# A nanobody against the helical surface of an Rrf2 regulator

A surface that mixes leucine, methionine and phenylalanine with charged side chains poses a double problem: a binder must cover the nonpolar patches without stranding a charge away from water or a partner. The target here, an Rrf2 family transcriptional regulator from candidate division WOR_3 bacterium SM23_60, presented such a surface, built largely from helices.

Target sequence: MKLMTRSRYAIRALLELAKQPPGEVLSLSIIAKRQRIKPNYLEQILFRLRQANLIKGKKGPGGGFFLARDPKKIRLKDIFDSVGETTAPLQCLLGKADKYCARVTPCPMQECWHELKSELDLFFSKHTLNDMCSRKTTLKKE

The starting binder, a 114-residue nanobody (VHH): QVQLQESGGGLVQAGGSLRLSCAASGSIGIILGYGWYRQAPGKQREFVAISVLRHTRYAGSVKGRFTISRDNAKNTVYLQMNSLEPEDTAVYYCNVFDLLGDYWGQGTQVTVSA

Modelled complex:
């Protein structure tokens, strides 16, 4: 079970920005390199994230992007809305797990599909970008 | 990149118990779900147990005997296997998925002797 491509790349880009000290920028090229995302595709994602006020840009040489909000205040739903994937952020939620899942057929969760979708929608509304941060931060900055 | 390592397999007599562990390492965010699958020699991989958010499902052949669980503090998923039968002999695979990826272990052998 995994996110649709736009939602996945948006979260990966936002997580790169979340690693930076507040207000420090990362360029499109650095984000694209670290996350192995095609630069043209990432540019489209960052444009949508900026339109949604999830990131801000700094123009000019040495410019880049930074988070517009604390990661604790960026809901997963806000991210999915920004990239137009609110109704189906997960591939298997498109109604056919066997089409998007390599496990077994039929999907064991098929009988509870509607209930599972409702629980996932609630989960996305309650969880934030900060909850996606799995790595421990050290107090020491390099 | 999440890496999964299963342990706790081995040889056990029929009627016995084993507890499989699946330790997850690497950059784990929010675990959406986890499961166990098994593959006996010459057979296709089959579903054993899955938990996604608040929903847990078991294969009919293991229901009431096996219990899936996790310890979030240890990033570990478990399969408690009770009342083991020779037909439970297989390689057991751990599966974990979050919003970013779908991860599989290398498997652990369980052999149930008569």
């Amino acid at each position: 079970m995994k996110l649709m491509t736009r939602s996945r790349y948006a979260i990966r880009a936002l997580l790169e920005l979340a690693k930076q000290p507040p207000g420090e920028v990362l360029s499109l090229s650095i984000i694209a390199k670290r996350q192995r995302i095609k630069p043209n595709y990432l540019e489209q994602i960052l444009f949508r994230l900026r339109q949604a006020n999830l990131i801000k840009g700094k123009k000019g040489p040495g410019g880049g992007f930074f988070l517009a909000r604390d990661p604790k205040k960026i809901r997963l739903k806000d991210i999915f809305d920004s990239v137009g994937e609110t109704t189906a952020p997960l591939q298997c939620l498109l109604g056919k797990a066997d089409k998007y899942c390599a496990r077994v057929t039929p999907c064991p969760m098929q009988e509870c599909w509607h209930e599972l979708k409702s629980e996932l929608d609630l989960f996305f509304s309650k969880h934030t970008l900060n909850d996606m941060c799995s790595r421990k931060t050290t107090l020491k900055k390099e | 990149q999440v890496q999964l390592q299963e342990s706790g397999g081995g040889l056990v007599q029929a009627g016995g118990s084993l507890r499989l562990s699946c330790a997850a390492s690497g950059s784990i965010g929010i675990i959406l779900g986890y499961g166990w699958y098994r593959q006996a020699p010459g057979k296709q991989r089959e579903f054993v147990a899955i938990s996604v958010l608040r929903h847990t499902r078991y294969a009919g052949s293991v229901k009431g005997r096996f219990t899936i669980s996790r310890d979030n503090a240890k990033n570990t998923v478990y399969l408690q296997m009770n009342s083991l039968e020779p037909e439970d002999t297989a390689v057991y695979y751990c599966n974990v998925f979050d919003l970013l990826g779908d991860y599989w272990g290398q498997g652990t052998q369980v052999t149930v002797s008569a």

All structures and binding effects described here were model predictions, not experimental findings. Numbering runs sequentially along each chain and follows no antibody scheme. Every substitution was in the binder, and each mutant was compared with the parent sequence, meaning the best design up to that point.

## CDR1, CDR2 and the surface around target Glu119 and Phe123

In the Leu32His/Arg57Asn mutant, predicted recognition of the target was far poorer than in the parent sequence. Binder Leu32, in CDR1, had rested on target Phe123, and Arg57, in CDR2, on target Met109. The mutant could not be placed reliably. Both nonpolar contacts may have suffered from the substitutions, but their effects could not be separated.

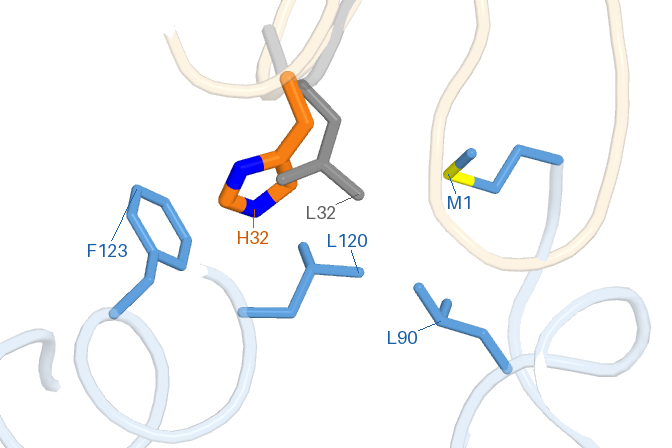
Leu32His laid onto the parent's pose, with the old side chain gray, the new one orange, and target Met1, Leu90, Leu120 and Phe123 blue. Dashes in these pictures mark polar contacts in a single prediction; a bond that most other predictions lack is treated as absent in the text.

Consider Gly29Met/Phe97Leu/Leu100Ile, which tended to leave predicted binding alone. Binder Met29 reached target Met132, while in CDR3 Leu97 only grazed target Met1, and Ile100 kept target Ile11 but exchanged Leu15 and Met132 for Arg12. The nanobody shifted and gained backbone hydrogen bonds to target Arg8. Gains and losses plausibly cancelled, and the parent was retained.

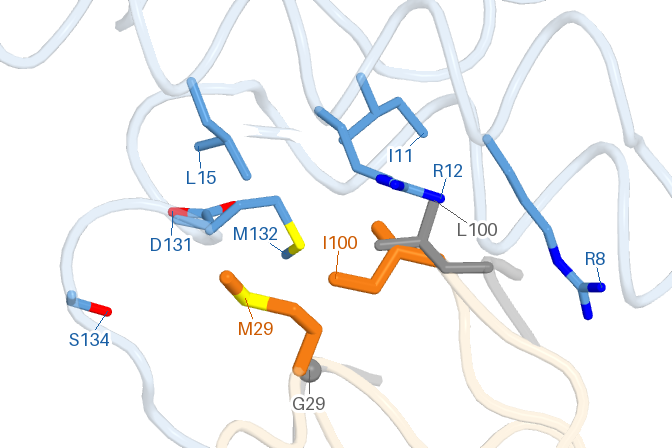
Leu100Ile and Gly29Met with target Arg8, Ile11, Arg12, Leu15 and Met132.

Against the target, the His55Arg mutant was predicted to perform far worse than the parent sequence. Binder His55, in CDR2, had nestled among target Met109, Cys112, Leu116 and Glu119, hydrogen-bonding to the glutamate. Arginine might seem a natural partner for that acid, yet no dependable binding mode emerged. Perhaps the longer side chain was hard to accommodate in this version of the loop.

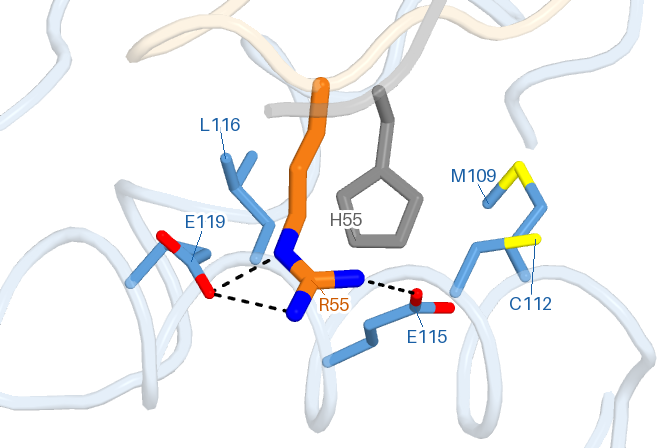
His55Arg with target Met109, Cys112, Glu115, Leu116 and Glu119.

It seemed that Leu53Phe/Arg57Tyr left computed affinity much lower. Binder Leu53 had fitted against target Glu119, Leu120 and Phe123, on neighbouring helical turns, while Arg57 lay on target Met109. Rigid rings may have fitted less readily than the original side chains, although the model offered no trustworthy complex in which to check.

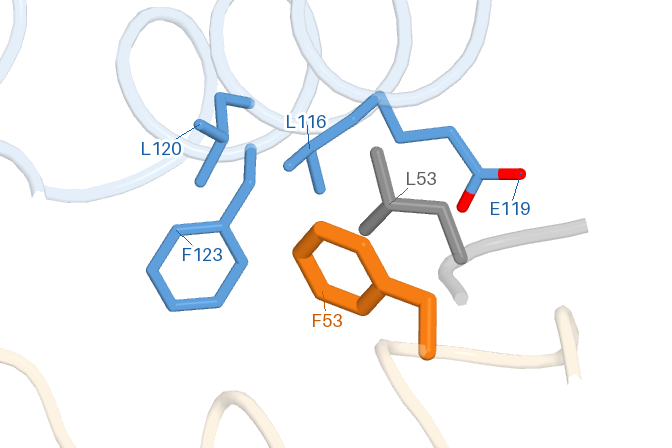
Leu53Phe with target Leu116, Glu119, Leu120 and Phe123.

The modelled complex with the His55Thr/Phe97Asn/Asp102Glu mutant was less tight than the parent's. Binder His55 had supplied packing and a hydrogen bond to target Glu119, Phe97 had covered target Met1, and Asp102 had only brushed that methionine. The new arrangement was uncertain. Replacing two rings with small polar groups probably cost packing, but no single substitution could be blamed.

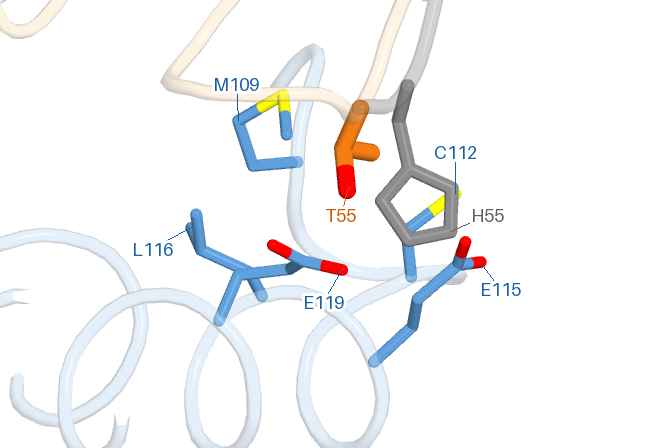
His55Thr with target Met109, Cys112, Leu116 and Glu119.

For predicted binding, Ile30Thr was detrimental. Binder Ile30, in CDR1, had contacted target Phe123, His127, Asp131 and Met132. Threonine keeps the branched shape but is smaller and carries a hydroxyl. The mutant had no well-defined placement, and the likely lesson was that this patch preferred a larger hydrocarbon surface.

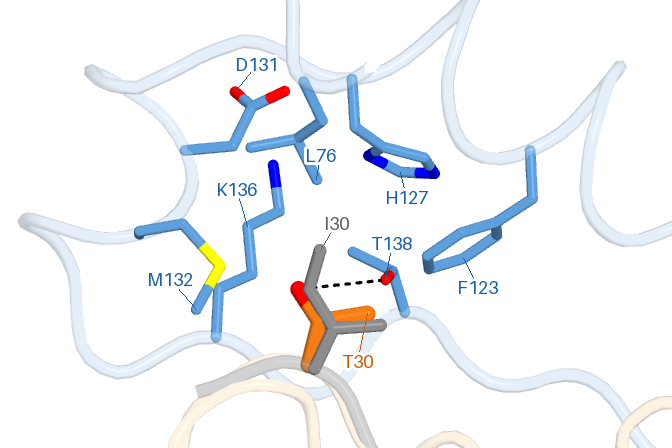
Ile30Thr with target Phe123, His127, Asp131 and Met132.

In the His55Ser mutant, modelled recognition was far poorer than in the parent sequence. No convincing complex was obtained. Serine can form hydrogen bonds, but was presumably too short to reach target Glu119 while also covering Met109, Cys112 and Leu116, as histidine had.

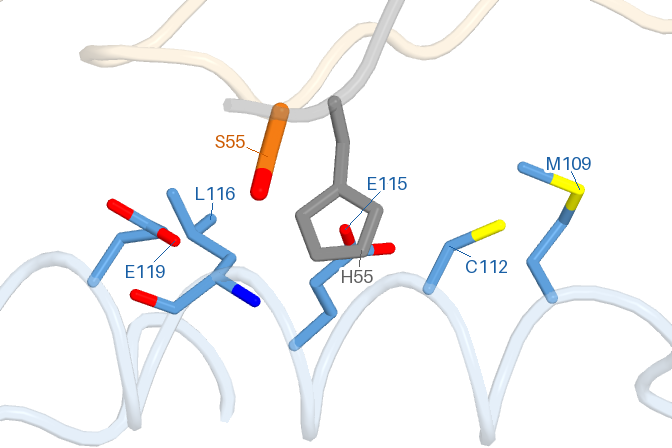
His55Ser with target Met109, Cys112, Leu116 and Glu119.

Consider Gly29Ser/Leu32Val, which tended to improve predicted binding. Binder Ser29 met target Met132, where glycine had made no lasting contact, and Val32 preserved the contact with target Phe123 using a smaller nonpolar side chain. Added packing or a less flexible CDR1 could have helped. Both substitutions were carried forward, and the credit belonged to the pair.

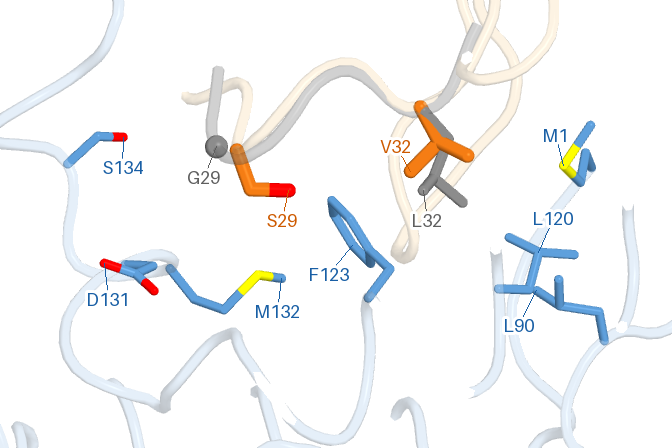
Leu32Val and Gly29Ser with target Leu120, Phe123, Asp131 and Met132.

## The nonpolar contacts of CDR2 and CDR3 and their charged neighbours

Against the target, the Val52Ile mutant was predicted to perform worse than the parent sequence. Binder Ile52 touched the same target residues as valine, Met1, Met109 and Leu116, but the nanobody moved. It gained contacts with target Leu139, while binder Val32 left target Phe123 and binder Leu99 lost its packing and backbone hydrogen bond with target Leu3. One extra carbon apparently sufficed to disturb the other loops.

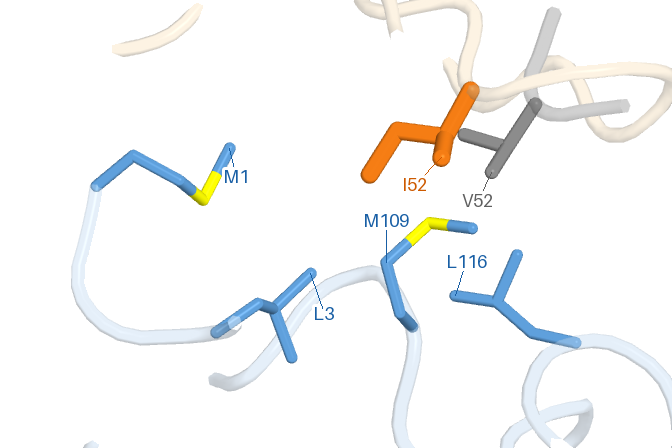
Val52Ile with target Met1, Leu3, Met109 and Leu116.

It appeared that Leu99Val left computed affinity higher. Binder Leu99 had lain against target Leu3 and Phe124, pairing its backbone with that of Leu3. Val99 instead sat against target Leu76 and Met132 and made a backbone hydrogen bond to target Arg8. Binder Val32 also moved from target Phe123 to Phe124, and binder Phe97 picked up target Leu90. The shorter, β-branched side chain may have seated CDR3 better, and it joined the parent sequence.

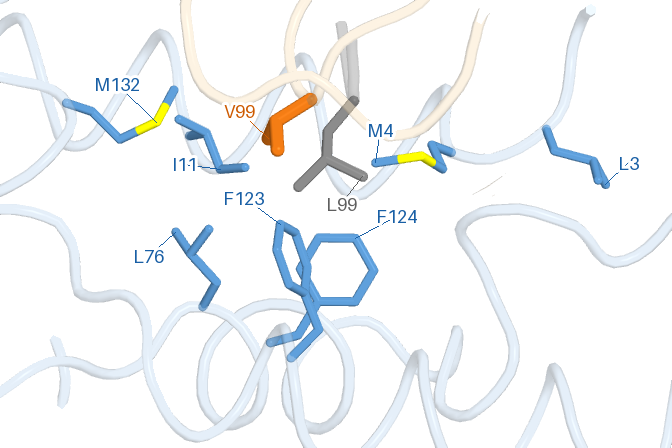
Leu99Val with target Leu3, Leu76, Phe124 and Met132.

The modelled complex with the Gly33Ala/His55Arg/Arg57Leu mutant was about as tight as the parent's. Binder Arg55 formed salt bridges with target Glu115 and Glu119, but Leu57 only skimmed target Met109 and Cys112, Ala33 found no steady partner, and Ile50 lost target Pro108 and Met109. The charge pairs may have offset the lost packing. Arginine at 55, so costly earlier, was thus tolerated in a different sequence context. None of the three was adopted from this mutant.

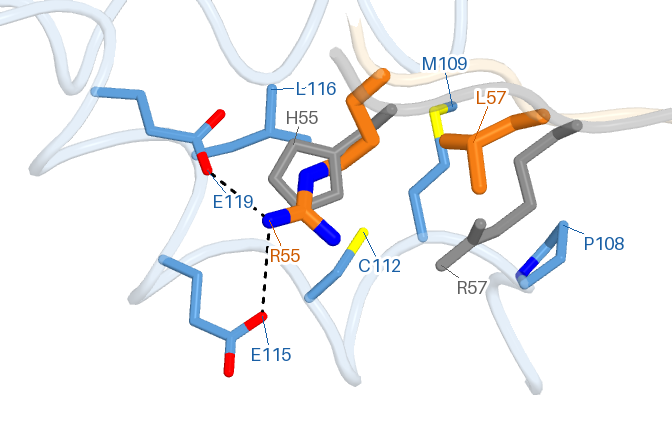
His55Arg and Arg57Leu with target Pro108, Met109, Cys112, Glu115 and Glu119.

For predicted binding, Arg54Lys was neutral. Binder Arg54 had leaned on target Glu119 and formed a salt bridge with it, whereas lysine scarcely reached target Glu119 or Glu142. The hydrogen bond from binder Val99 to target Arg8 also disappeared. These losses did not explain the unchanged outcome, and suggested that the salt bridge contributed little. The parent kept arginine.

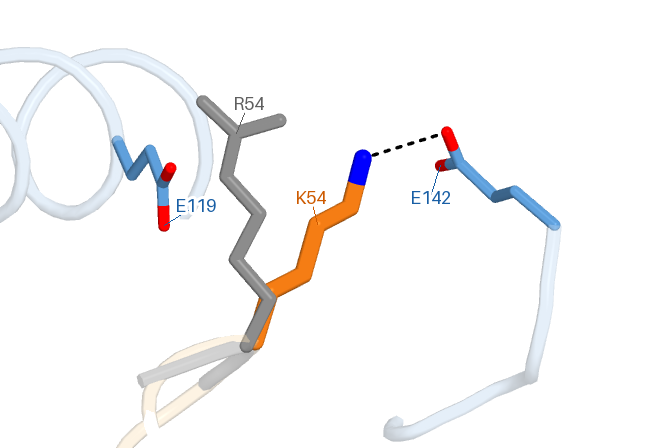
Arg54Lys with target Glu119 and Glu142.

In the Val52Tyr/Arg57Leu mutant, predicted recognition was far poorer than in the parent sequence. Binder Tyr52 kept target Leu116 but lost Met109, while Leu57 kept target Met109 but lost Pro108 and Cys112. Binder Phe97 also parted from target Leu90. Since even isoleucine had been unfavorable at 52, tyrosine's bulk was the likelier cause, though it was not tested alone.

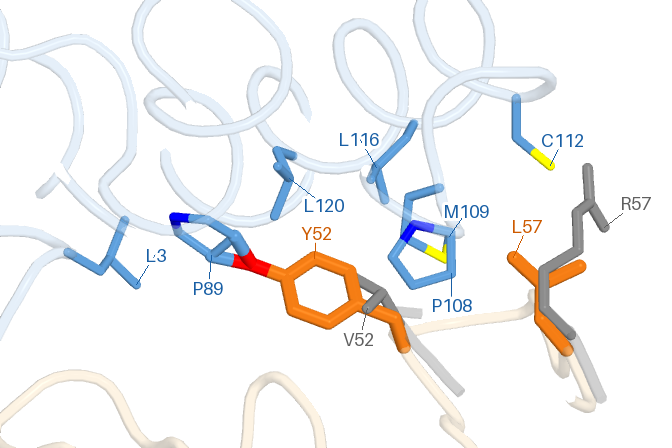
Val52Tyr and Arg57Leu with target Pro108, Met109, Cys112 and Leu116.

Consider Ser29Gly/Val99Leu, which tended to worsen modelled binding. With both starting residues restored, binder Gly29 hardly met target Met132, and Leu99 returned its backbone hydrogen bond from target Arg8 to Leu3. The nanobody shifted, with binder Val32, Ile50 and Phe97 losing target Phe124, Met109 and Leu90, respectively. This agreed with the earlier gain from Val99 without isolating the role of Ser29.

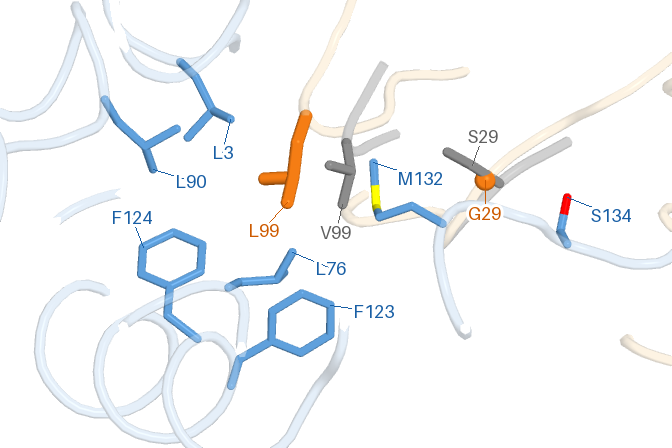
Val99Leu and Ser29Gly with target Leu3, Leu76, Leu90, Phe124 and Met132.

Against the target, the Leu100Gly mutant was predicted to perform worse than the parent sequence. Binder Leu100 had spanned target Ile11 and Met132, whereas glycine made only glancing contact with target Arg8 and Met132, and the nanobody changed position. Removing the side chain probably both uncovered nonpolar surface and loosened CDR3.

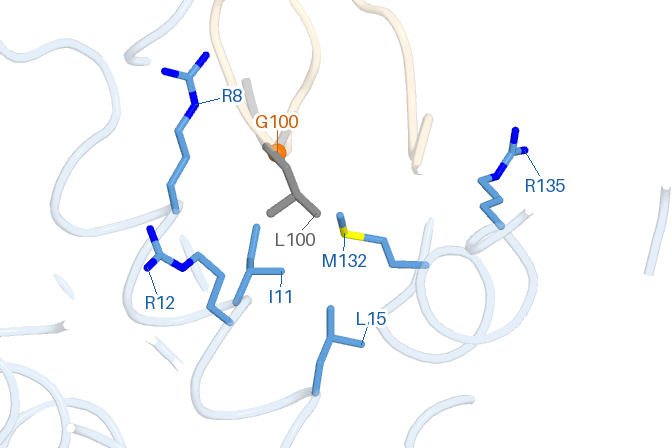
Leu100Gly with target Arg8, Ile11 and Met132.

It seemed that Ile30Tyr/Leu53Tyr/Val99Tyr left computed affinity much lower. Binder Ile30 and Leu53 had converged on target Phe123, while Val99 lay against target Leu76 and Met132. Large rings bearing hydroxyls may have overcrowded these aliphatic contacts, but with no credible placement of the mutant, the cause could not be localized.

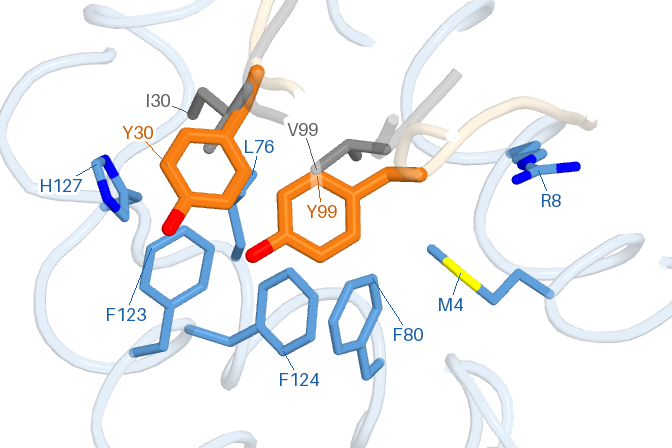
Val99Tyr and Ile30Tyr laid onto the parent's pose, with target Leu76, Phe123, Phe124 and His127.

## The flanks of CDR2 and CDR3

The modelled complex with the Gly33Ala/Arg57Leu/Tyr58Val mutant was tighter than the parent's. Binder Leu57 lay against target Tyr100, Pro108 and Met109, a good setting for a hydrocarbon, while Ala33 and Val58 lightly touched target Leu93 and Tyr100, respectively. The nanobody shifted, with binder Phe47 and Ile50 leaving target Pro108. Its framework gained hydrogen bonds from Tyr37 to the backbone of target Lys96 and from Gln44 to target Lys99.

All three substitutions were carried forward. Gly33Ala and Arg57Leu had brought no gain alongside His55Arg, so the repositioning may have depended on Val58, on keeping His55, or on both.

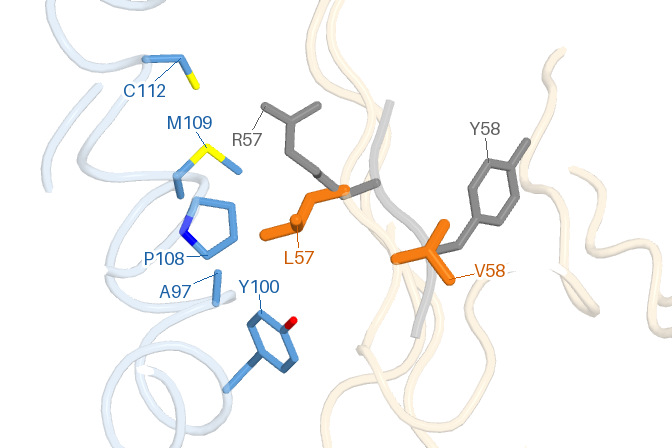
Arg57Leu and Tyr58Val with target Ala97, Tyr100, Pro108 and Met109.

For predicted binding, Arg54Gln/Asp102Phe was detrimental. Salt bridges were lost from binder Arg54 to target Glu119 and from binder Asp102 to target Lys96. Binder Phe102 found target Cys92, but the framework hydrogen bonds from Tyr37 and Gln44 vanished. Because Arg54Lys had given up the first bridge without apparent cost, the second was the stronger suspect, although that comparison involved an earlier parent.

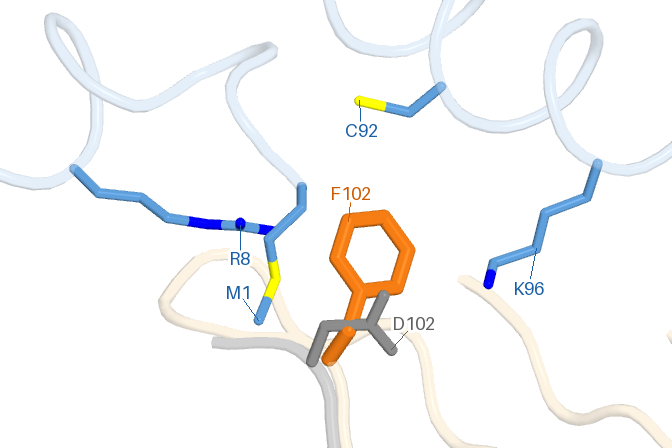
Asp102Phe with target Met1, Arg8, Cys92 and Lys96.

## The interface as a whole

The best design combined Gly29Ser, Leu32Val, Gly33Ala, Arg57Leu, Tyr58Val and Leu99Val. It was predicted to bind far better than the starting nanobody, with moderate confidence in the modelled interface.

Final sequence: QVQLQESGGGLVQAGGSLRLSCAASGSISIIVAYGWYRQAPGKQREFVAISVLRHTLVAGSVKGRFTISRDNAKNTVYLQMNSLEPEDTAVYYCNVFDVLGDYWGQGTQVTVSA

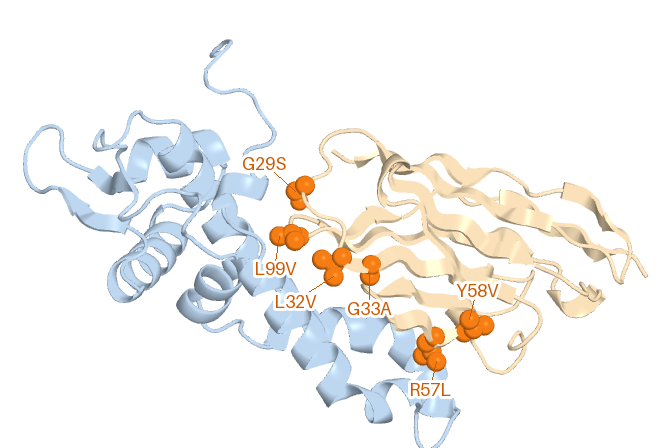
The whole final complex, with the target pale blue, the binder pale orange, and side chains that differ from the start as orange spheres.

The predictions favored aliphatic side chains of closely matched size across all three loops. In CDR1, Ile30 covered target Phe123 and His127, and Val32 met target Phe124. In CDR2, Val52 lay on target Leu93 and Leu116, Leu53 on target Leu120 and Phe123, and Leu57 on target Tyr100, Pro108 and Met109. In CDR3, Val99 and Leu100 shared target Met132 and reached target Leu76 and Ile11, respectively. Nearby, the ring of binder Phe97 covered target Met4, Cys92, Leu93 and Lys96.

Around this packing, the favored design supplied polar partners: His55 for target Glu119, the CDR3 backbone for target Arg8, Asp102 and Tyr37 for target Lys96, and Gln44 for target Lys99. The predictions argued against enlarging binder residues 52 or 99, stripping the side chain from 100, or placing small polar residues at 30 or 55. Every mutant that introduced an aromatic ring also fared worse in the model, though each carried more than one substitution. Salt bridges alone were a poor guide, and the predictions generally favored compact nonpolar residues that let the whole nanobody settle against the helices.